Shaping a nanobody to the small subunit of exodeoxyribonuclease 7

A helical surface that mixes charged and nonpolar side chains asks two things of a binder: it must cover the hydrocarbon, and it must offer partners to the polar groups it shields from water. The site studied here, on the exodeoxyribonuclease 7 small subunit from Succinivibrionaceae, is of this kind and is rich in glutamate. The binder is a nanobody of 113 residues. All structures and binding outcomes described here are predicted by computation, not measured.

Target sequence: MSDNKMHSLEERFAQLQEIISKLEQGNLSLDESIEAYTAGMKLAASCRSTLDEMQAKVQAAREQAQVVTATNAPSGTNQ

Starting nanobody: QVQLQESGGGLVQPGGSLRLSCAASGTTFSLYTVGWYRQAPGKERELVASIKSSGGLKYAESVEGRFTISRDNVKNTLYLQMNSLKPEDTAMYYCRDRLGDSWGQGTQVTVSS

Here is the predicted structure of the unmutated complex.
Amino acid sequence: MSDNKMHSLEERFAQLQEIISKLEQGNLSLDESIEAYTAGMKLAASCRSTLDEMQAKVQAAREQAQVVTATNAPSGTNQ
Amino acid sequence: QVQLQESGGGLVQPGGSLRLSCAASGTTFSLYTVGWYRQAPGKERELVASIKSSGGLKYAESVEGRFTISRDNVKNTLYLQMNSLKPEDTAMYYCRDRLGDSWGQGTQVTVSS
Repeated sequence: MSDNKMHSLEERFAQLQEIISKLEQGNLSLDESIEAYTAGMKLAASCRSTLDEMQAKVQAAREQAQVVTATNAPSGTNQ
Repeated sequence: QVQLQESGGGLVQPGGSLRLSCAASGTTFSLYTVGWYRQAPGKERELVASIKSSGGLKYAESVEGRFTISRDNVKNTLYLQMNSLKPEDTAMYYCRDRLGDSWGQGTQVTVSS
């Protein structure tokens, strides 16, 4: 998994937490609240999509590591 | 849709100053962390400065003390005041809404004698 995707996910999560905090403060106009809520929903879906991609990559790496272990005494990777 | 328009770049001598502006539509800057990025030829895009919805500020080490980010919530506009400019600051500058990975066309800053 690339460092850019991990940093982007962390940034999106931080942005999501910030949006939630803003909504909880109760200082937004109706229009601002609708915008923030909509942005939060979109951002959560984006985070979910990235996590799904990461899960698939982790599963593939686990399957590859199992094949290497079963066929050879490997020098090992730990990712 | 979110639209971002950067302006204020140009050619300036070392030690000079510029102020960049980013006008936004389709997003309300005060709700999010927003910021300025730059990309020099042959280099990756890097964060220059950001401002949180709470007002918290963050600067790249290379520009701290020389650049100031600010936001005008009435005009929905983000600014970058760049002082004591150096040749190393030469780059295309972009503002960014952290929600959607959208980038504007950028504004060129060139610091050269």

Residues are numbered sequentially along each chain, not by an antibody scheme. Every change is made in the binder, within its loops CDR1, CDR2 and CDR3. Each mutant is built from and compared with the current lead, initially the starting nanobody, and its changes are carried forward only if it becomes the lead.

(1) Y32S+T33M+R98K alters CDR1 and CDR3. Binder Y32 rests on target Q15, I19 and A39 and hydrogen-bonds to E35; T33 hydrogen-bonds to target Q15 and E18; R98 lies against target E11. The mutant is predicted to bind far less strongly than the current lead. No reliable complex emerges. Losing the tyrosine ring is a plausible cause, but the three changes cannot be separated.

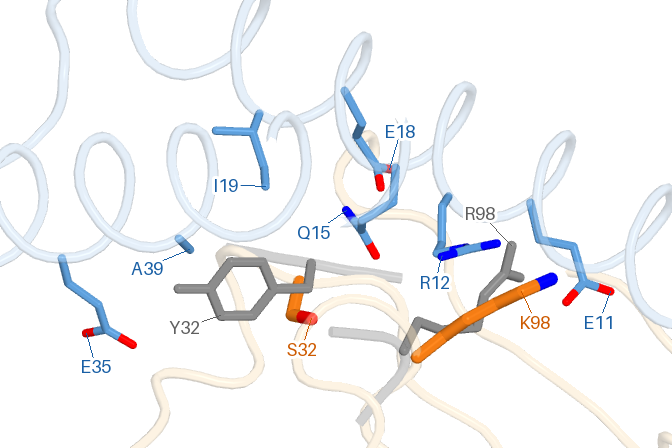
Y32S and R98K are overlaid on the earlier pose near target E11, Q15, I19 and E35, with old side chains gray, new ones orange and target residues blue. Dashes in these pictures mark polar contacts in a single prediction; the discussion ignores those that don't recur across predictions.

(2) T28H+T33H+S53E replaces three small hydroxyl residues: T28 hydrogen-bonds to target E35, and T33 and S53 both bond to target E18. Predicted binding is much weaker than that of the current lead. The binder cannot be placed with confidence, perhaps because a new carboxylate faces E18 while the histidines disturb existing hydrogen bonds.

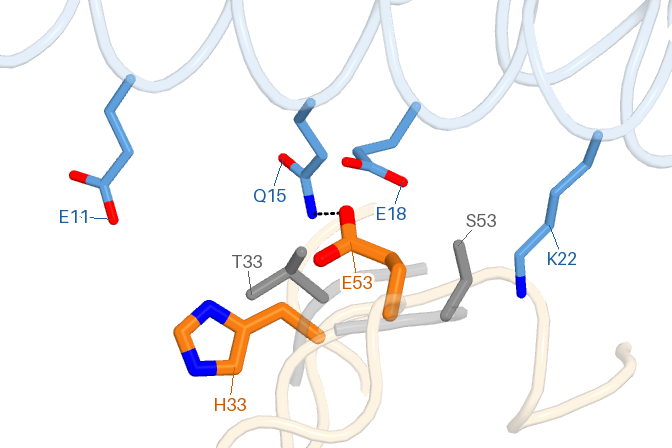
S53E and T33H are shown with target E11, Q15, E18 and K22.

(3) R98F exchanges the CDR3 arginine lying against target E11 for an aromatic ring. In this mutant the modelled interaction is strengthened, and it becomes the current lead. F98 only grazes target Q15 and L43, so its contacts do not explain the gain. A neutral side chain may sit more comfortably near the target's positive R12.

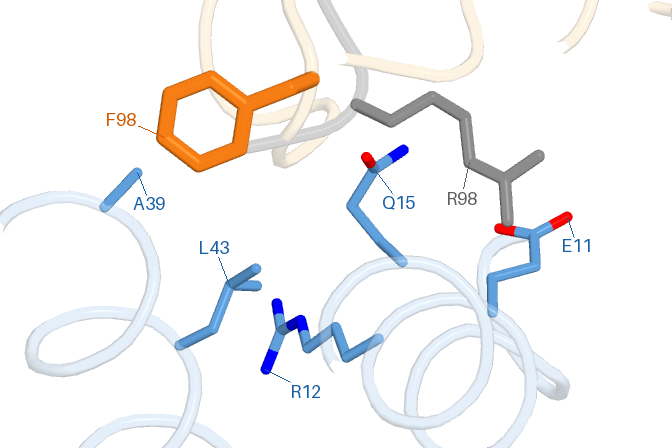
R98F is shown among target E11, R12, Q15 and L43.

(4) S30A+Y32F+F98I removes the hydroxyls of S30, which brushes target K22, and Y32, which bonds to target E35, and replaces the lightly engaged F98. These changes render the binder less potent in the prediction. The pose shifts, with I98 meeting target E11 and binder L31 reaching target E32. F32 retains the ring's packing but cannot hydrogen-bond to E35, which may account for part of the loss.

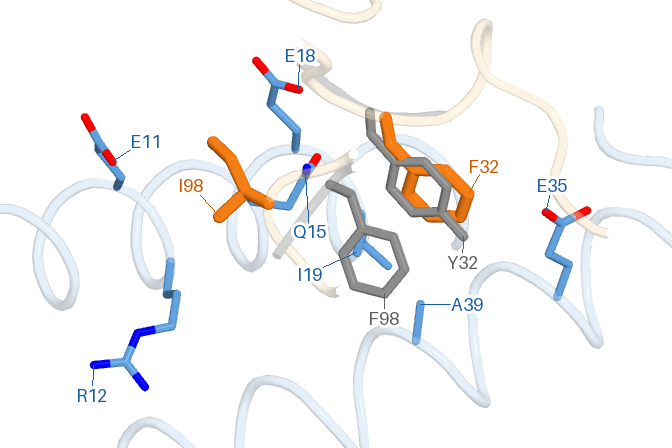
Y32F and F98I appear with target E11, Q15, I19, E35 and A39.

(5) L31T+G100N changes a leucine seated on target L28, E35 and A36, and a glycine with no persistent target contact. The pair makes predicted binding far weaker. No dependable pose remains. Threonine is probably too short and polar for this patch, although the glycine change may also contribute.

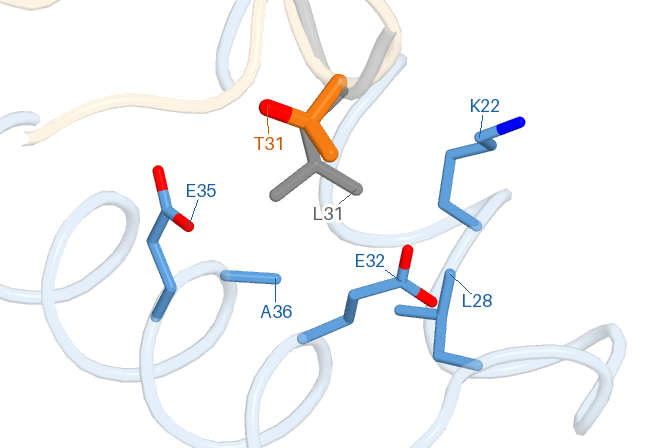
L31T is overlaid on the earlier pose beside target L28, E35 and A36.

(6) T28K+S30D+L31R puts charges into CDR1, where T28 bonds to target E35, S30 skims target K22 and L31 covers target L28 and A36. Computed binding worsens sharply. The binding geometry is left uncertain. Despite the glutamates nearby, arginine may be a poor cover for the nonpolar surface beneath L31.

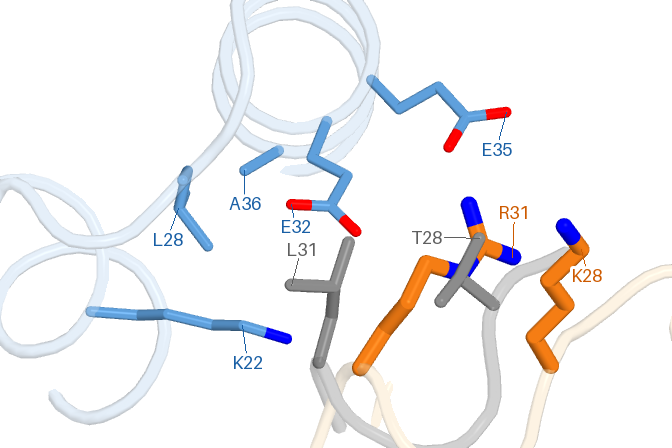
L31R and T28K are shown with target L28, E32, E35 and A36.

(7) S53V replaces the CDR2 serine that hydrogen-bonds to target E18. The mutant is expected to bind less strongly than the current lead. V53 lies against target E18 and K22 without the bond, and binder T33 trades its side-chain bond to E18 for one to target Q15. Packing gained elsewhere apparently does not repay depriving the carboxylate of these partners.

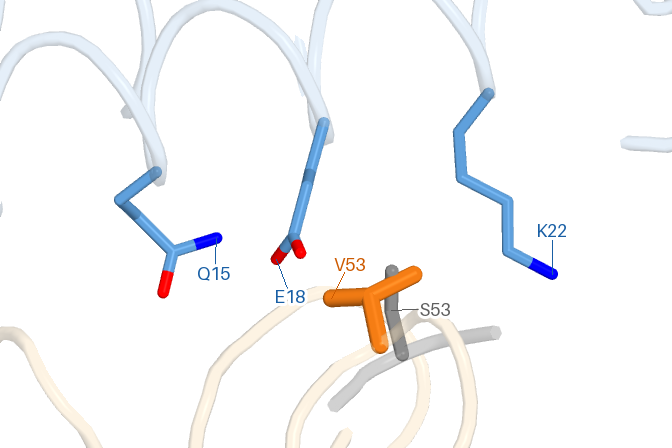
S53V appears beside target Q15, E18 and K22.

(8) L31H alone changes the leucine that covers target L28, E35 and A36. Its predicted binding falls far below that of the current lead. No trustworthy pose is obtained. This mutant isolates position 31 and suggests that a flat, polar imidazole cannot reproduce the hydrophobic fit of leucine.

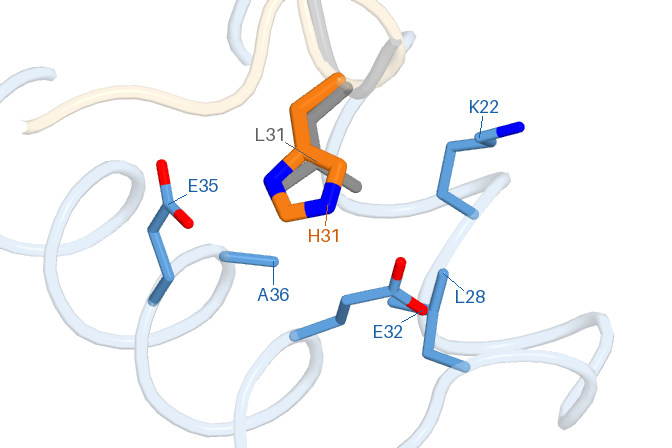
L31H is overlaid on the earlier pose near target L28, E35 and A36.

(9) T28R+F29L+T33I changes the threonine bonded to target E35, a phenylalanine without lasting target contact, and the threonine bonded to target Q15 and E18. The modelled interaction is strengthened, and this mutant becomes the current lead. In a shifted pose, R28 forms a salt bridge with E35 and lies along target E32. I33 covers target A14, Q15 and E18, keeping the backbone bond to Q15, while L29 stays out of contact. Binder S54 gains a backbone bond to E18, possibly compensating for the lost threonine, and binder Y37 bonds to target E11, although packing against target A36 and L43 is lost. Charge pairing and nonpolar contact could both contribute.

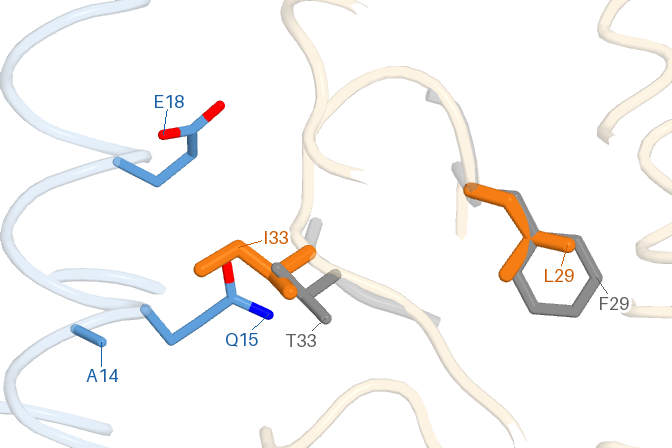
T33I and F29L are shown with target A14, Q15 and E18.

(10) F98L replaces the ring that now rests against target E11. The change leaves the binder about equally potent in the prediction, and the current lead keeps F98. L98 contacts the same glutamate, suggesting that aromaticity is not essential here.

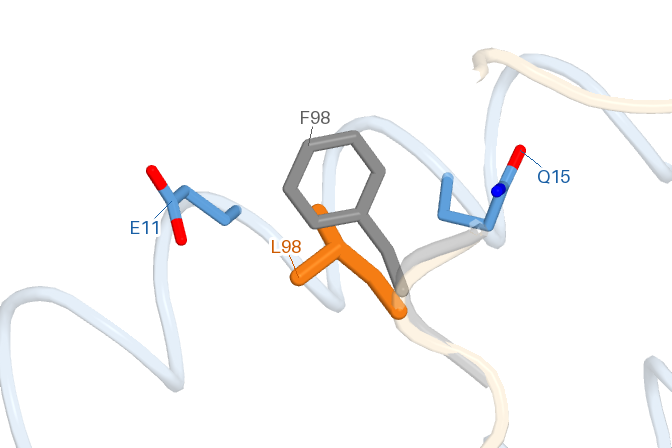
F98L appears beside target E11 and Q15.

(11) L31V+I33L reshapes two aliphatic residues, L31 on target L28 and E35, and I33 on target A14, Q15 and E18. Together they make computed binding much weaker. The complex has no well-defined arrangement. Since both positions remain hydrophobic, length and branching probably matter at one or both.

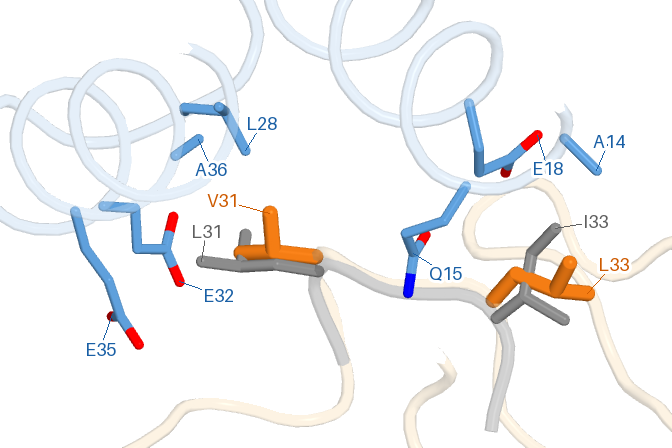
I33L and L31V are shown with target A14, Q15, E18, L28 and E35.

(12) R28K+I33V changes the arginine paired with target E35 and the isoleucine spanning target A14, Q15 and E18. Predicted binding worsens. K28 keeps the backbone bond to E35 but forms its salt bridge with target E32, and V33 no longer reaches A14. Either loss of reach could be responsible.

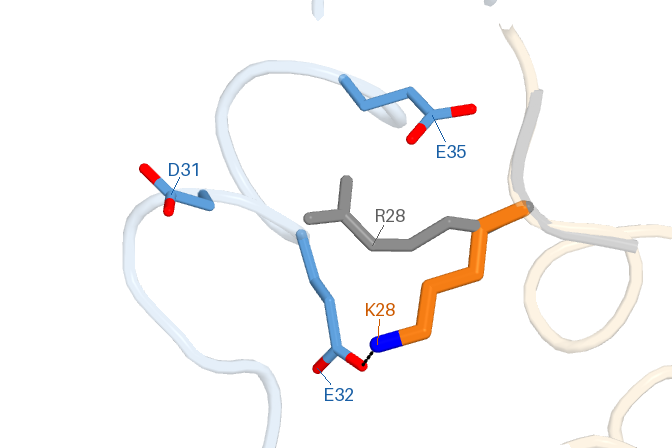
R28K appears with target D31, E32 and E35.

(13) R28N+S53Y+F98D alters all three loops, at residues contacting target E35, E18 and E11, respectively. The mutant is predicted to bind far less strongly than the current lead. No credible pose is found. The likely costs include a lost salt bridge, a bulky ring crowding E18 and a negative charge beside E11.

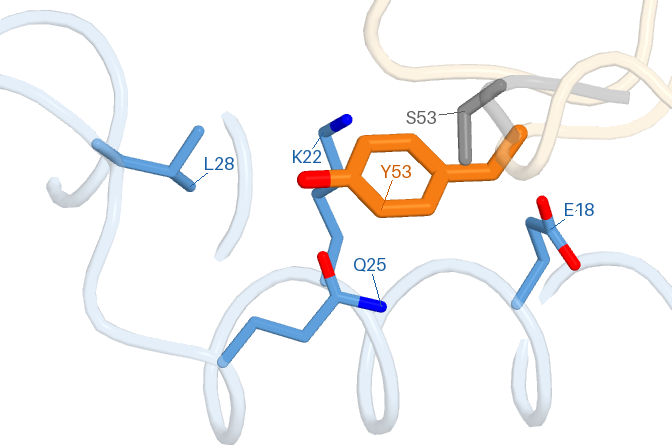
S53Y is overlaid on the earlier pose near target E18, K22, Q25 and L28.

(14) T27S+G56R changes a CDR1 threonine that just brushes target E35 and a CDR2 glycine without regular target contact. Modelled binding is stronger than that of the current lead, which this mutant replaces. Neither new residue adds a contact, so the gain has no direct structural explanation. Elsewhere, F98 reaches target S8 and binder R96 approaches the like-charged target R12, while Y37 and L99 release target E11 and A39, respectively. Added positive charge might favor an acidic target from a distance.

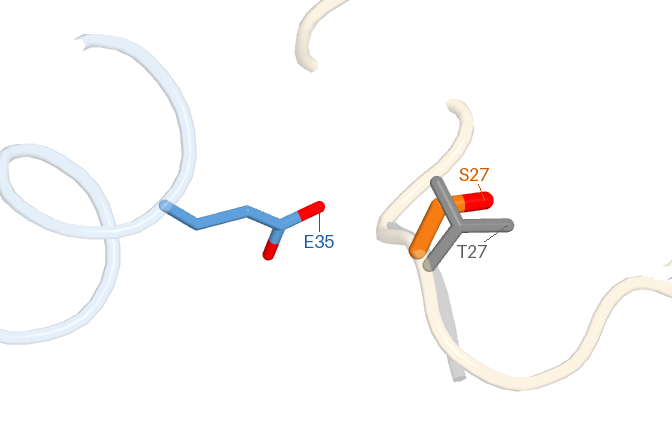
T27S is shown beside target E35.

(15) K52R+D101N changes a CDR2 lysine lying against target E18 and a CDR3 aspartate salt-bridged to target R12. In this mutant the predicted interaction is weakened. R52 gains a salt bridge with E18, but N101 disengages and binder D97 loses its backbone bond to target Q15. The new ion pair seems insufficient to offset these CDR3 losses.

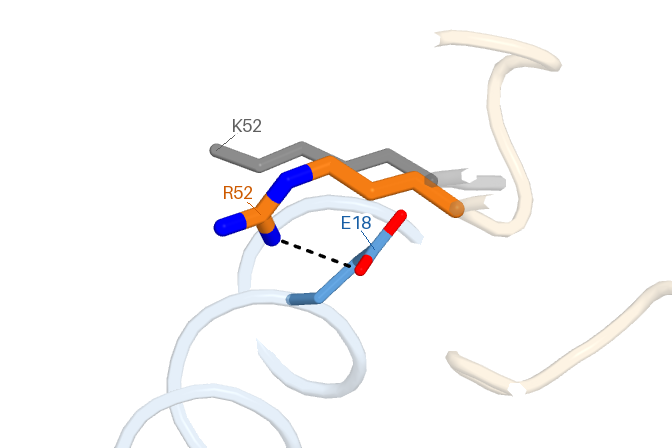
K52R is shown beside target E18.

(16) F98S+D101W replaces the ring resting on target S8 and E11 and the aspartate paired with target R12. The changes render the binder less potent in the model. The pose moves, with W101 meeting target M6 and S46, binder R96 engaging target M6 and H7, and S98 making a backbone bond to target Q15. Binder D97 and L99 both lose contact with Q15. The new contacts appear to be worth less than the packing and salt bridge surrendered.

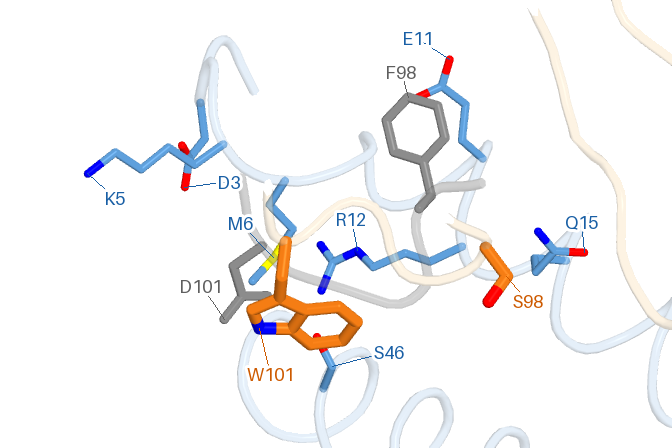
D101W and F98S appear with target M6, E11, R12, Q15 and S46.

(17) G100S adds a side chain to a CDR3 glycine in glancing contact with target R12. This makes predicted binding weaker. S100 finds no stable partner and the pose shifts: binder Y37 and R96 engage target E11, but D97 releases target Q15 and F98 leaves target S8. Glycine may permit a loop conformation that serine disfavors.

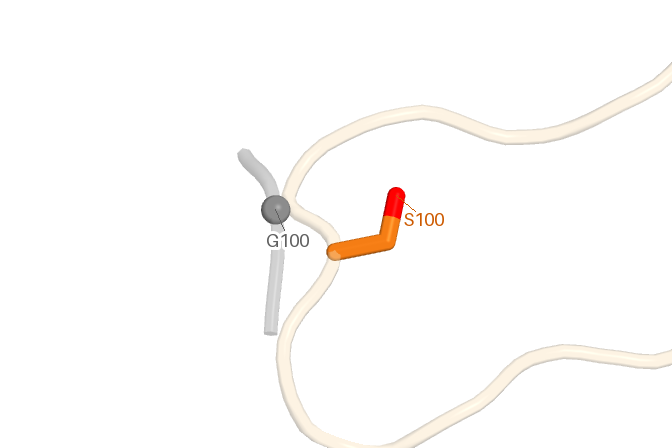
G100S is shown with no target residue near enough to be drawn.

The best design overall is mutant 14, which carries T27S+T28R+F29L+T33I+G56R+R98F relative to the start. It is predicted to bind far more strongly than the starting nanobody, through a confidently modelled interface.

Final sequence: QVQLQESGGGLVQPGGSLRLSCAASGSRLSLYIVGWYRQAPGKERELVASIKSSGRLKYAESVEGRFTISRDNVKNTLYLQMNSLKPEDTAMYYCRDFLGDSWGQGTQVTVSS

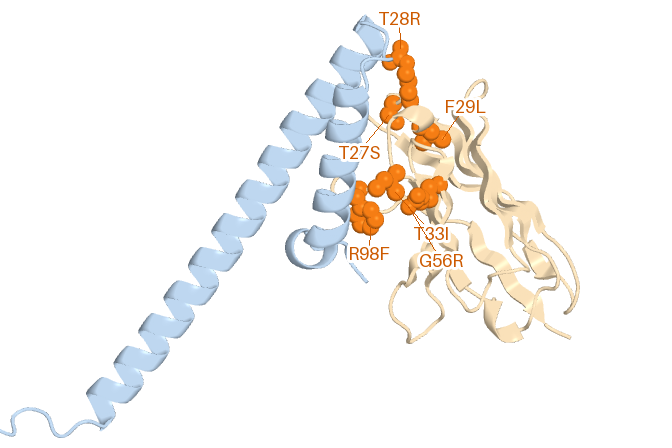
The whole final complex shows the target in pale blue and the binder in pale orange, with side chains that differ from the start as orange spheres.

The predictions favor a binder whose CDR1 matches both the charge and the shape of these helices. They prefer arginine at binder position 28 to pair with target E35, leucine at 31 to cover target L28, tyrosine at 32 to lie on target I19 and A39 while bonding to E35, and isoleucine at 33 to span target A14, Q15 and E18. Of these, only position 31 is tested alone; the other preferences rest on combined changes.

In CDR2, they favor a small hydrogen-bond donor at 53, facing target E18. In CDR3, they favor phenylalanine or leucine at 98 against target E11, glycine at 100 and, on the evidence of paired changes, aspartate at 101 opposite target R12. Binder S27, L29 and R56 accompany predicted gains but have no demonstrated individual role.

The predictions argue against polar or charged residues at 31, nonpolar or bulky ones at 53, and acidic side chains beside target E11 or E18. Even conservative changes in CDR1 call for caution, since this site appears to distinguish side chains by reach and branching as well as by chemical class.